Q: Which surface of the target, a Cupin 2 conserved barrel domain-containing protein, does this 84-residue minibinder cover?
Target sequence: MKKYSLQKMTRGWFIGDFSPACLKTKAAEAGVKLYKKGDYEEAHFHKVATEVTAIISGKAKVNGRRYGAGDILVIEPGECADFLALEDVRTVVIKIPGAPNDKFIKEGPGNAEHCNPHGGKRKPLPRRRL
Starting binder sequence: QPYYFYGYSDPQYRRFQRIYRAQARAVRRHGLNLSEELQKYLDKSDEELLEFVRRLPGYQQYIQPLSEEEQRQFLQFLRQYLQR

Here is the predicted structure of the unmutated complex.
């Protein structure tokens, strides 16, 4: 049995095809994210991986909806999500497959206008203006 | 740096986010998406990433005025912002 420290991992990521890692693999990426109250992660998407985010503690707002400890969010490829920490938040994040260089920002008038609505269905969006 | 992310409430994060958005607009006028172009360099050395950043439309306006140390911090921001 080998011991590792989360504090020595790059931004909390401890499994994947990167260094440092506790287990190097292309099958998945796994990490722990720590947020302070008021922290906001811009609307982003992945082209290949499915992201699973479990909220371990705290409360967050994601795509305008509130979630708390015990909630698990499954975010499909091409689905946009932001993240606002309403209090200090801890999450566990798993991405399958472990696709390198897979995180993107949608661009246009207001980044949130290009994110898909929460609820899982995605349609081609017509051009939108503020 | 520890596993902690800088977030919305951090003035330095917000400053670099504004710079990123300005760069993204300048790059978009050339028909490109900045996050897609950066993904080609985020796993490379700091020297390679900085050389790419120096070639971006808008570099002289938005990034060159930063101090040398602030430019290194901006590269760290790009990795935090766009890696995983």

A: It covers a patch built from strands and loops, with both greasy and charged parts. The target offers Leu34, Phe104 and Ile105 as nonpolar surface, Trp13 and Phe18 as aromatic surface, and a scatter of charges: Arg11, Lys36, Lys47 and Lys95 on the positive side, Glu29, Asp39, Glu42 and Glu107 on the negative. The binder meets them with an N-terminal loop rich in tyrosine, its first two helices and its C-terminal end. Nothing here was measured in a lab: the structures are computed, and each effect is called from a structure prediction model's own confidence in the interface.

Q: The starting design is the first baseline. What happens to binding of the target when the binder carries A24T + Y81R + Q83A?

A: Binding probably deteriorates. In the baseline, the binder's Tyr81 touches the target's Glu42 and Ile105 and makes a backbone hydrogen bond to Lys103, while Gln83 hydrogen-bonds to Arg11. Arg81 keeps both neighbors and gains a salt bridge with Glu42, and Thr24 sits closer to Glu107. The bonds to Lys103 and Arg11 disappear, though, and losing them may cost more than the new salt bridge returns. The three mutations can't be separated. The baseline stays.

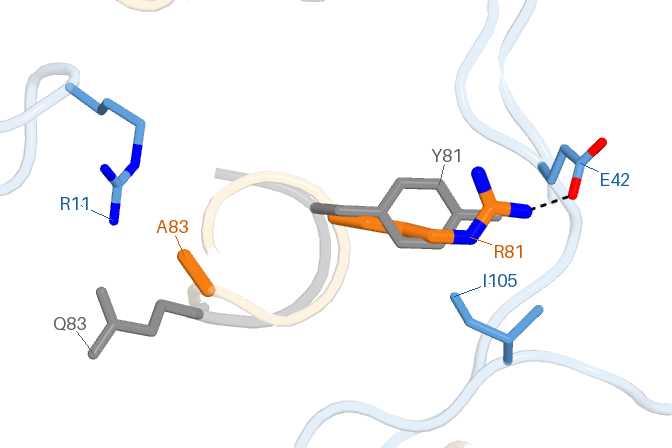
Y81R and Q83A beside the target's Arg11, Glu42 and Ile105, with the old side chains gray, the new ones orange and the target's residues blue. Each close-up shows one of several predicted models, with close polar atoms joined by dashes; some don't hold up in repeat predictions, and the text doesn't count them.

Q: If Y3F + N33R + E36Q were made on that baseline, would you call the result a stronger or weaker binder?

A: Weaker, by a large predicted margin. The binder's Glu36 forms a salt bridge with the target's Lys47 and lies against Phe104; Gln36 keeps only the Phe104 contact, as a neutral side chain can't form that charge pair. Tyr3 touches the target's Leu6, Arg11 and Leu34, whereas Phe3 holds none of them. Arg33 merely grazes Glu107 and Glu113. A few new hydrogen bonds, including one from Tyr20 to Glu107, don't rescue the prediction. Which mutation does most harm is unknown, and the baseline is unchanged.

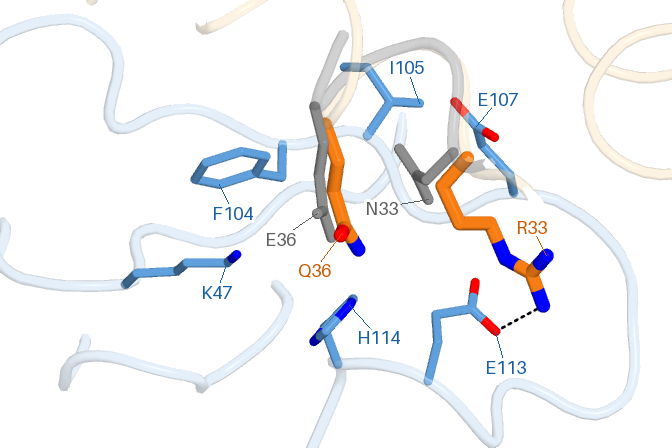
N33R and E36Q, shown with the target's Lys47, Phe104, Ile105, Glu107, Glu113 and His114.

Q: Could you advise me whether Y20Q + L82M weakens or strengthens the grip of this binder on the target?

A: It weakens it, and the predicted drop is large. The contacts give only a partial account. The binder's Leu82 rests on the target's Ile105, and so does Met82; Gln20 even settles on Ile105, which Tyr20 only grazed. But the whole pose shifts, and Tyr3 loses Leu34 while Gln83 loses its hydrogen bond to Arg11. New contacts appear too, such as a hydrogen bond from Tyr81 to Glu41, so the size of the fall isn't really explained. The baseline stands.

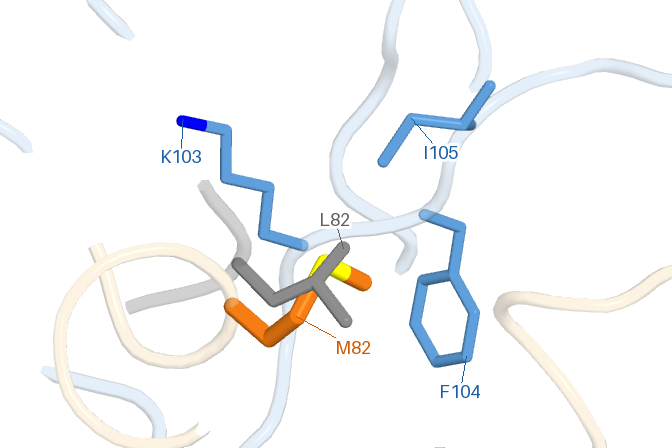
L82M next to the target's Lys103, Phe104 and Ile105.

Q: I'm planning to introduce D43N + R84Q. What happens to binding?

A: Binding is predicted to decrease. The binder's Arg84 is a busy residue: it touches the target's Trp13 and Phe18, forms a salt bridge with Glu29 and makes a backbone hydrogen bond to Lys95, despite sitting near the like-charged Arg11. Gln84 keeps only Trp13. Asn43 loses the hydrogen bond that Asp43 made to Asn101. The pose moves, and Tyr8 turns toward Arg11 and Lys33. Glutamine has no charge to offer Glu29, which probably matters, but D43N came along with it. The baseline remains.

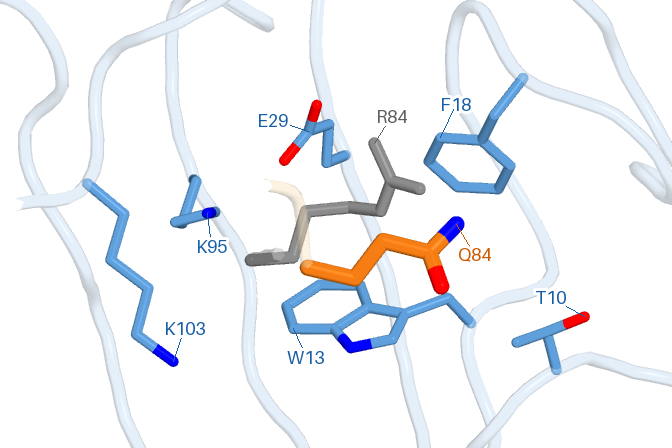
R84Q with the target's Thr10, Trp13, Phe18, Glu29, Lys95 and Lys103 around it.

Q: What happens to binding when the binder carries Y20K + R21E + R84Y?

A: Binding probably deteriorates, and badly. The model can't place this variant reliably, so there are no new contacts to read. What is at stake is visible in the baseline: the binder's Arg21 pairs with the target's Glu42, Arg84 pairs with Glu29, and Tyr20 lies loosely near Ile105 and Glu107. A glutamate at 21 would set negative against negative at Glu42, a likely contributor, though the three mutations can't be told apart. The baseline is kept.

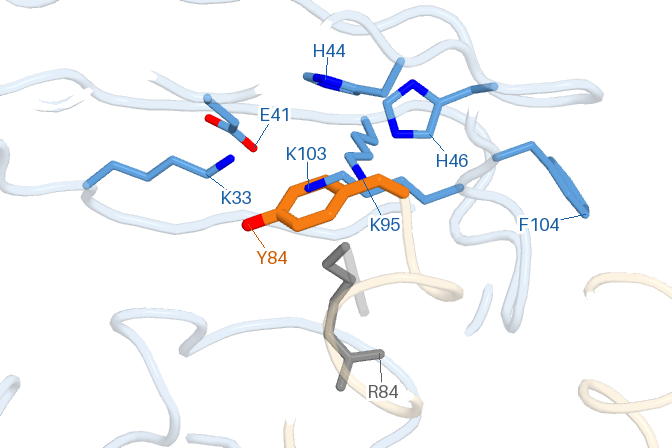
R84Y, with the variant laid onto the earlier design's pose, near the target's Lys33, Glu41, His44, His46, Lys95, Lys103 and Phe104.

Q: If Y8F + Q17R + N33S were made, would the result be a stronger or weaker binder?

A: Stronger, according to the prediction. Gln17 hydrogen-bonds to the target's Glu42; Arg17 makes a salt bridge with it instead, a natural match of opposite charges. Phe8 still touches Tyr40, and its backbone now hydrogen-bonds to Asp39. Ser33 reaches Glu107 with a hydrogen bond where Asn33 only skimmed it, and Ser35 adds a backbone bond to the same glutamate. The gain belongs to the trio, with no single mutation proven responsible. All three are carried forward in a new baseline.

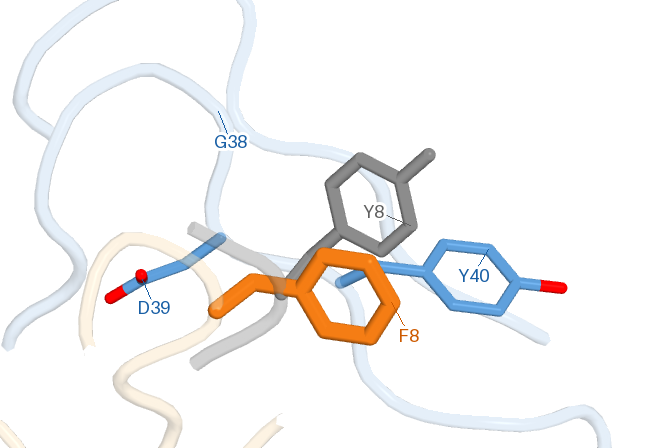
Y8F beside the target's Gly38, Asp39 and Tyr40.

Q: Does R28D weaken or strengthen the grip of this binder on the target?

A: Neither; the predicted grip is essentially unchanged. In the current baseline the binder's Arg28 has only slight contact with the target's Glu107 and Gly108. Asp28 is just as loosely placed, near Gly108, Pro109 and Gly110. Reversing a charge can be costly, but here the side chain had little hold to lose, which may be why the result is flat. The mutation isn't carried forward.

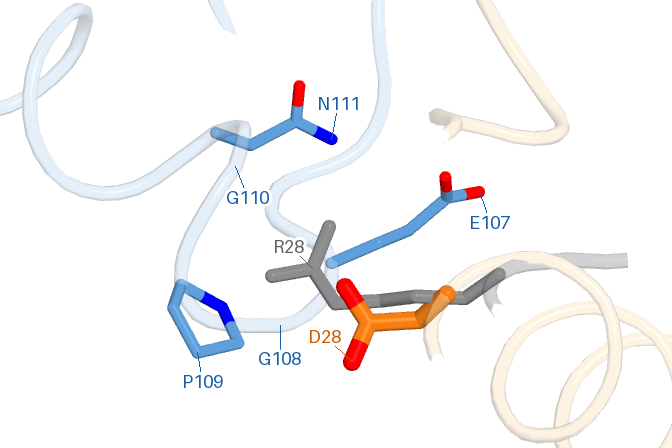
R28D alongside the target's Glu107, Gly108, Pro109, Gly110 and Asn111.

Q: I'm planning to introduce R84I by itself. What happens to binding?

A: Binding is expected to decrease. This time position 84 is tested alone. Ile84 still touches the target's Trp13 and Phe18, but the salt bridge with Glu29 and the backbone hydrogen bond to Lys95 are gone. Elsewhere Tyr3 loses Leu6 and Tyr81 loses a hydrogen bond to Glu42, while Ser9 and Gln80 gain backbone bonds to Asp39 and Arg11. The likeliest reason is that a nonpolar side chain can't answer Glu29's charge. The baseline keeps Arg84.

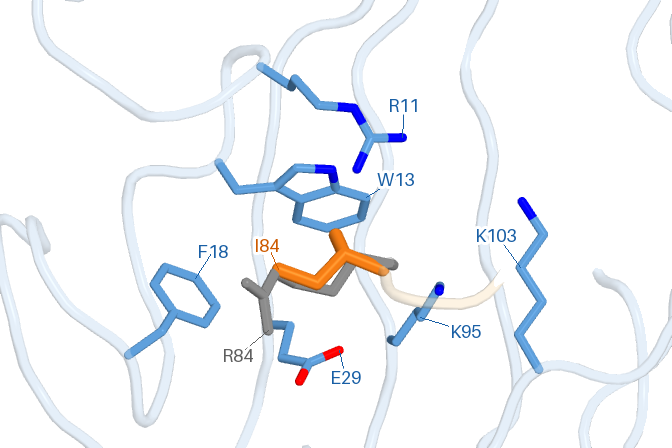
R84I with the target's Arg11, Trp13, Phe18, Glu29, Lys95 and Lys103.

Q: What happens to binding when the binder carries G7Y + Q23M?

A: Binding probably improves. Gly7 only skims the target's Asp39, whereas Tyr7 lies against Arg11. The pose shifts, bringing the binder's Phe5 onto Leu6 and Leu34 and Tyr6 onto Leu34. Some contacts go, including Phe8 with Tyr40 and Ser33's hydrogen bond to Glu107. Position 23 has no lasting target contact before or after. The extra aromatic surface at 7 plausibly helps, but Q23M came with it, so the credit stays shared. Both mutations join the baseline.

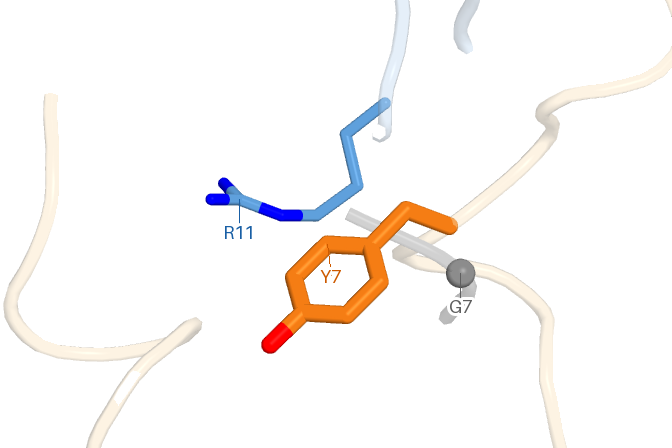
G7Y near the target's Arg11, with the old binder laid onto the new pose.

Q: If Q60E were made, would you call the result a stronger or weaker binder?

A: Neither; it is predicted to be comparable to before. Position 60, in the fourth helix, has no steady contact with the target as either glutamine or glutamate. The one recorded change is distant: the binder's Arg28 loses a hydrogen bond to the backbone of the target's Glu107, with no clear effect on the prediction. The baseline stays as it is.

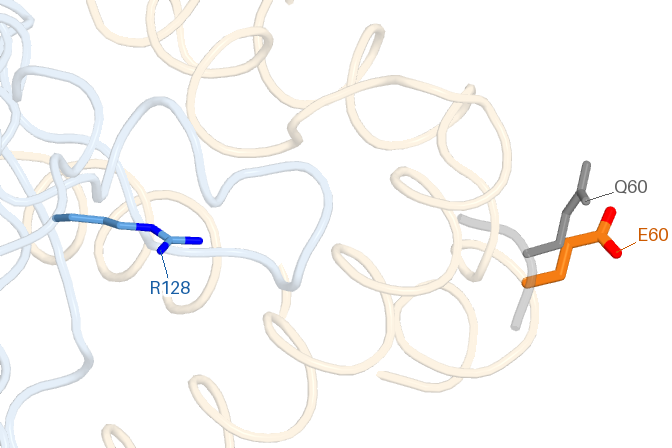
Q60E, drawn with the target's Arg128.

Q: Does Y13F weaken or strengthen the grip?

A: It strengthens it, the model predicts. The contacts don't say why: the binder's Tyr13 only grazes the target's Tyr40, and Phe13 has no lasting target contact at all. Phenylalanine is less polar than tyrosine, which might suit the binder's own first helix, but that is a guess. As a single mutation, at least, it owns the whole effect. Phe13 enters the baseline.

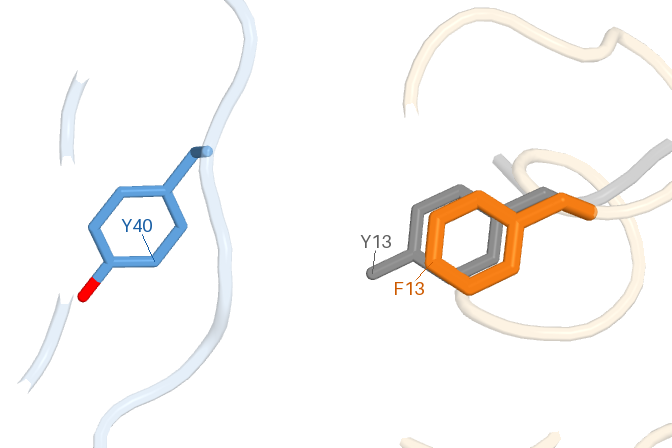
Y13F and the target's Tyr40.

Q: I'm planning to introduce P2E + Y7F + L32V. What happens to binding?

A: Binding is predicted to decrease. Phe7 still lies against the target's Arg11, as Tyr7 did. Glu2 comes lightly near Gln7 of the target, Val32 is as far from steady contact as Leu32 was, and Ser9 picks up a contact with Lys36. Nothing in that list accounts for the loss, and three mutations at once leave the culprit open. The baseline is unchanged.

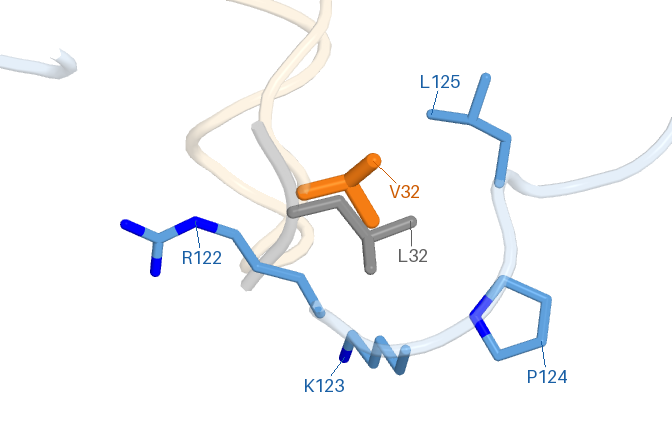
L32V, with the target's Arg122, Lys123, Pro124 and Leu125 drawn.

Q: What happens to binding when the binder carries H30F?

A: Binding probably deteriorates. Neither His30 nor Phe30 holds a steady contact with the target, so the interface offers no explanation. The mutation stands alone, so the predicted loss is its own, perhaps because a polar side chain suits this spot on the first helix better than a greasy one. His30 stays in the baseline.

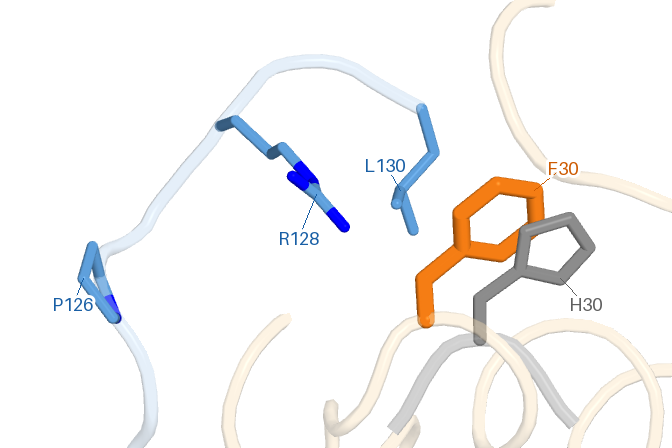
H30F, with the target's Pro126, Arg128 and Leu130.

Q: If S9Y were made, would the binder be stronger or weaker?

A: Weaker, with a large predicted loss. The binder's Ser9 hydrogen-bonds to the target's Asp39. Tyr9 gives that up and lies against Lys36 instead, and Arg28 also loses its contact with Glu107. A small polar side chain apparently suits this spot, while the bulk of tyrosine seems to displace a useful bond. The baseline keeps Ser9.

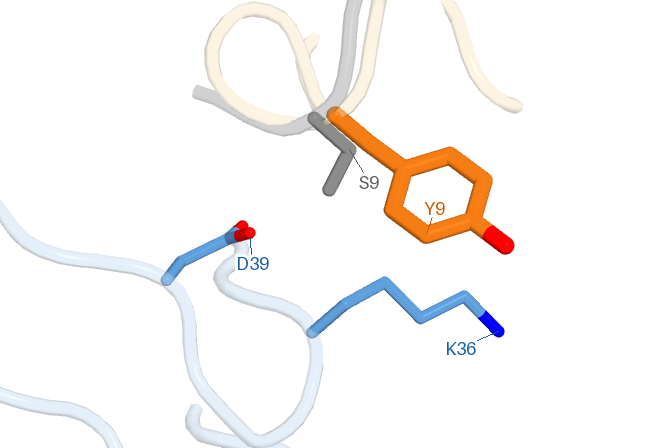
S9Y between the target's Lys36 and Asp39.

Q: Does Q64R + Q76E weaken or strengthen the grip of this binder?

A: Neither; the predicted grip is essentially unchanged. Positions 64 and 76, in the fourth and fifth helices, have no steady target contact before or after. New charges placed away from the interface have little there to act on, which fits the flat result. The baseline remains.

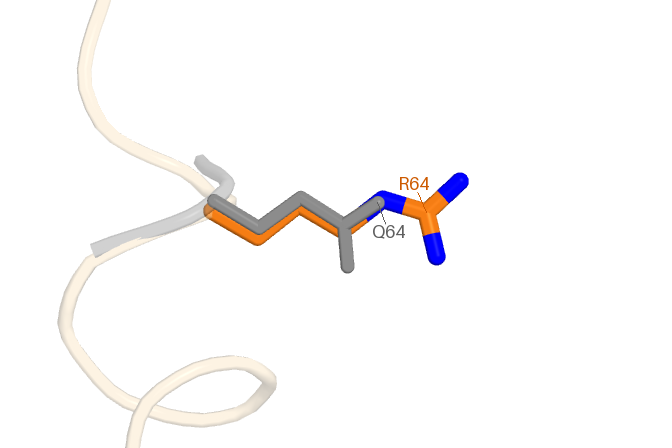
Q64R, at a site with no target residue close enough to be drawn.

Q: I'm planning to introduce Q39N. What happens to binding?

A: Binding is predicted to stay put. Asn39 keeps everything Gln39 had: contact with the target's Asn101 and Phe104, and a hydrogen bond to the backbone of Lys103. Both side chains end in the same amide group, so the swap is mild. The baseline keeps Gln39.

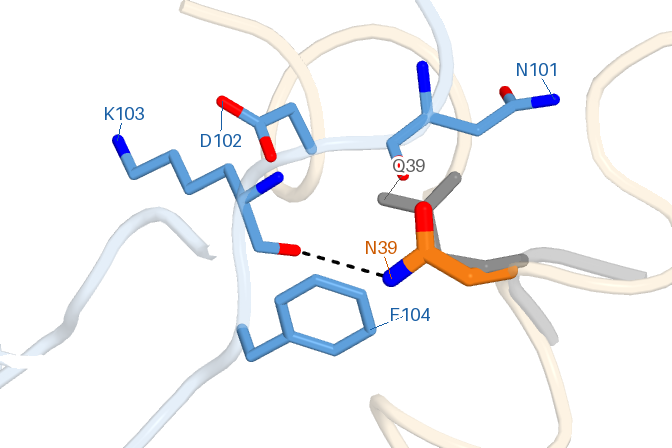
Q39N with the target's Asn101, Asp102, Lys103 and Phe104.

Q: Which design comes out best overall?

A: The baseline set by Y13F, which carries Y8F + Q17R + N33S + G7Y + Q23M + Y13F relative to the start. It is predicted to be a far better binder than the starting design, and its modelled interface is confident.
Final binder sequence: QPYYFYYFSDPQFRRFRRIYRAMARAVRRHGLSLSEELQKYLDKSDEELLEFVRRLPGYQQYIQPLSEEEQRQFLQFLRQYLQR

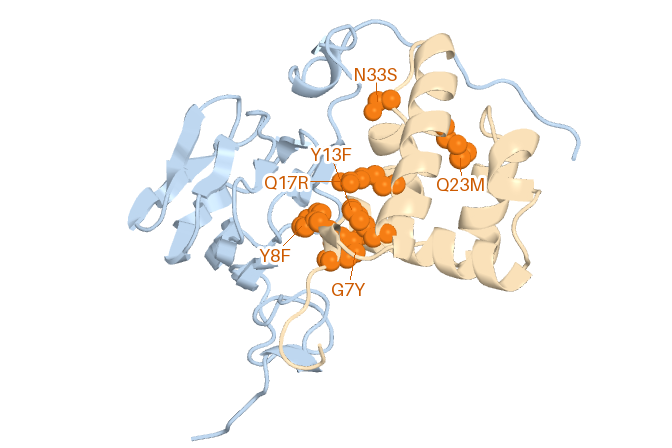
The whole final complex, with the target pale blue, the binder pale orange and the side chains that differ from the start as orange spheres.

Q: So what does this target want from a binder?

A: The predictions favor matching its charges while covering its greasy patches. The clearest case is position 84: arginine reaches the target's Glu29 as well as Trp13 and Phe18, and every replacement tried, glutamine, tyrosine or isoleucine, is predicted to be worse, the last of them on its own. Position 9 favors a small polar residue that can bond to Asp39, and a bulky tyrosine there is best avoided.

Other lessons are softer, because mutations came together. Positive side chains at 17 and 21 suit Glu42, and a negative one at 36 suits Lys47. Aromatic residues at 5, 6, 7 and 8 cover the stretch from Leu6 and Arg11 to Leu34, Tyr35 and Asp39. Tyr20 and Leu82 sit on Ile105, and the variants that changed them fared much worse.

Some positions are forgiving: 39 accepts asparagine, and 28 tolerated aspartate when its contacts were loose. Lack of target contact doesn't make a site safe to change, however. Positions 60, 64 and 76 made no clear difference, but Y13F helped and H30F hurt, both for reasons the interface doesn't show.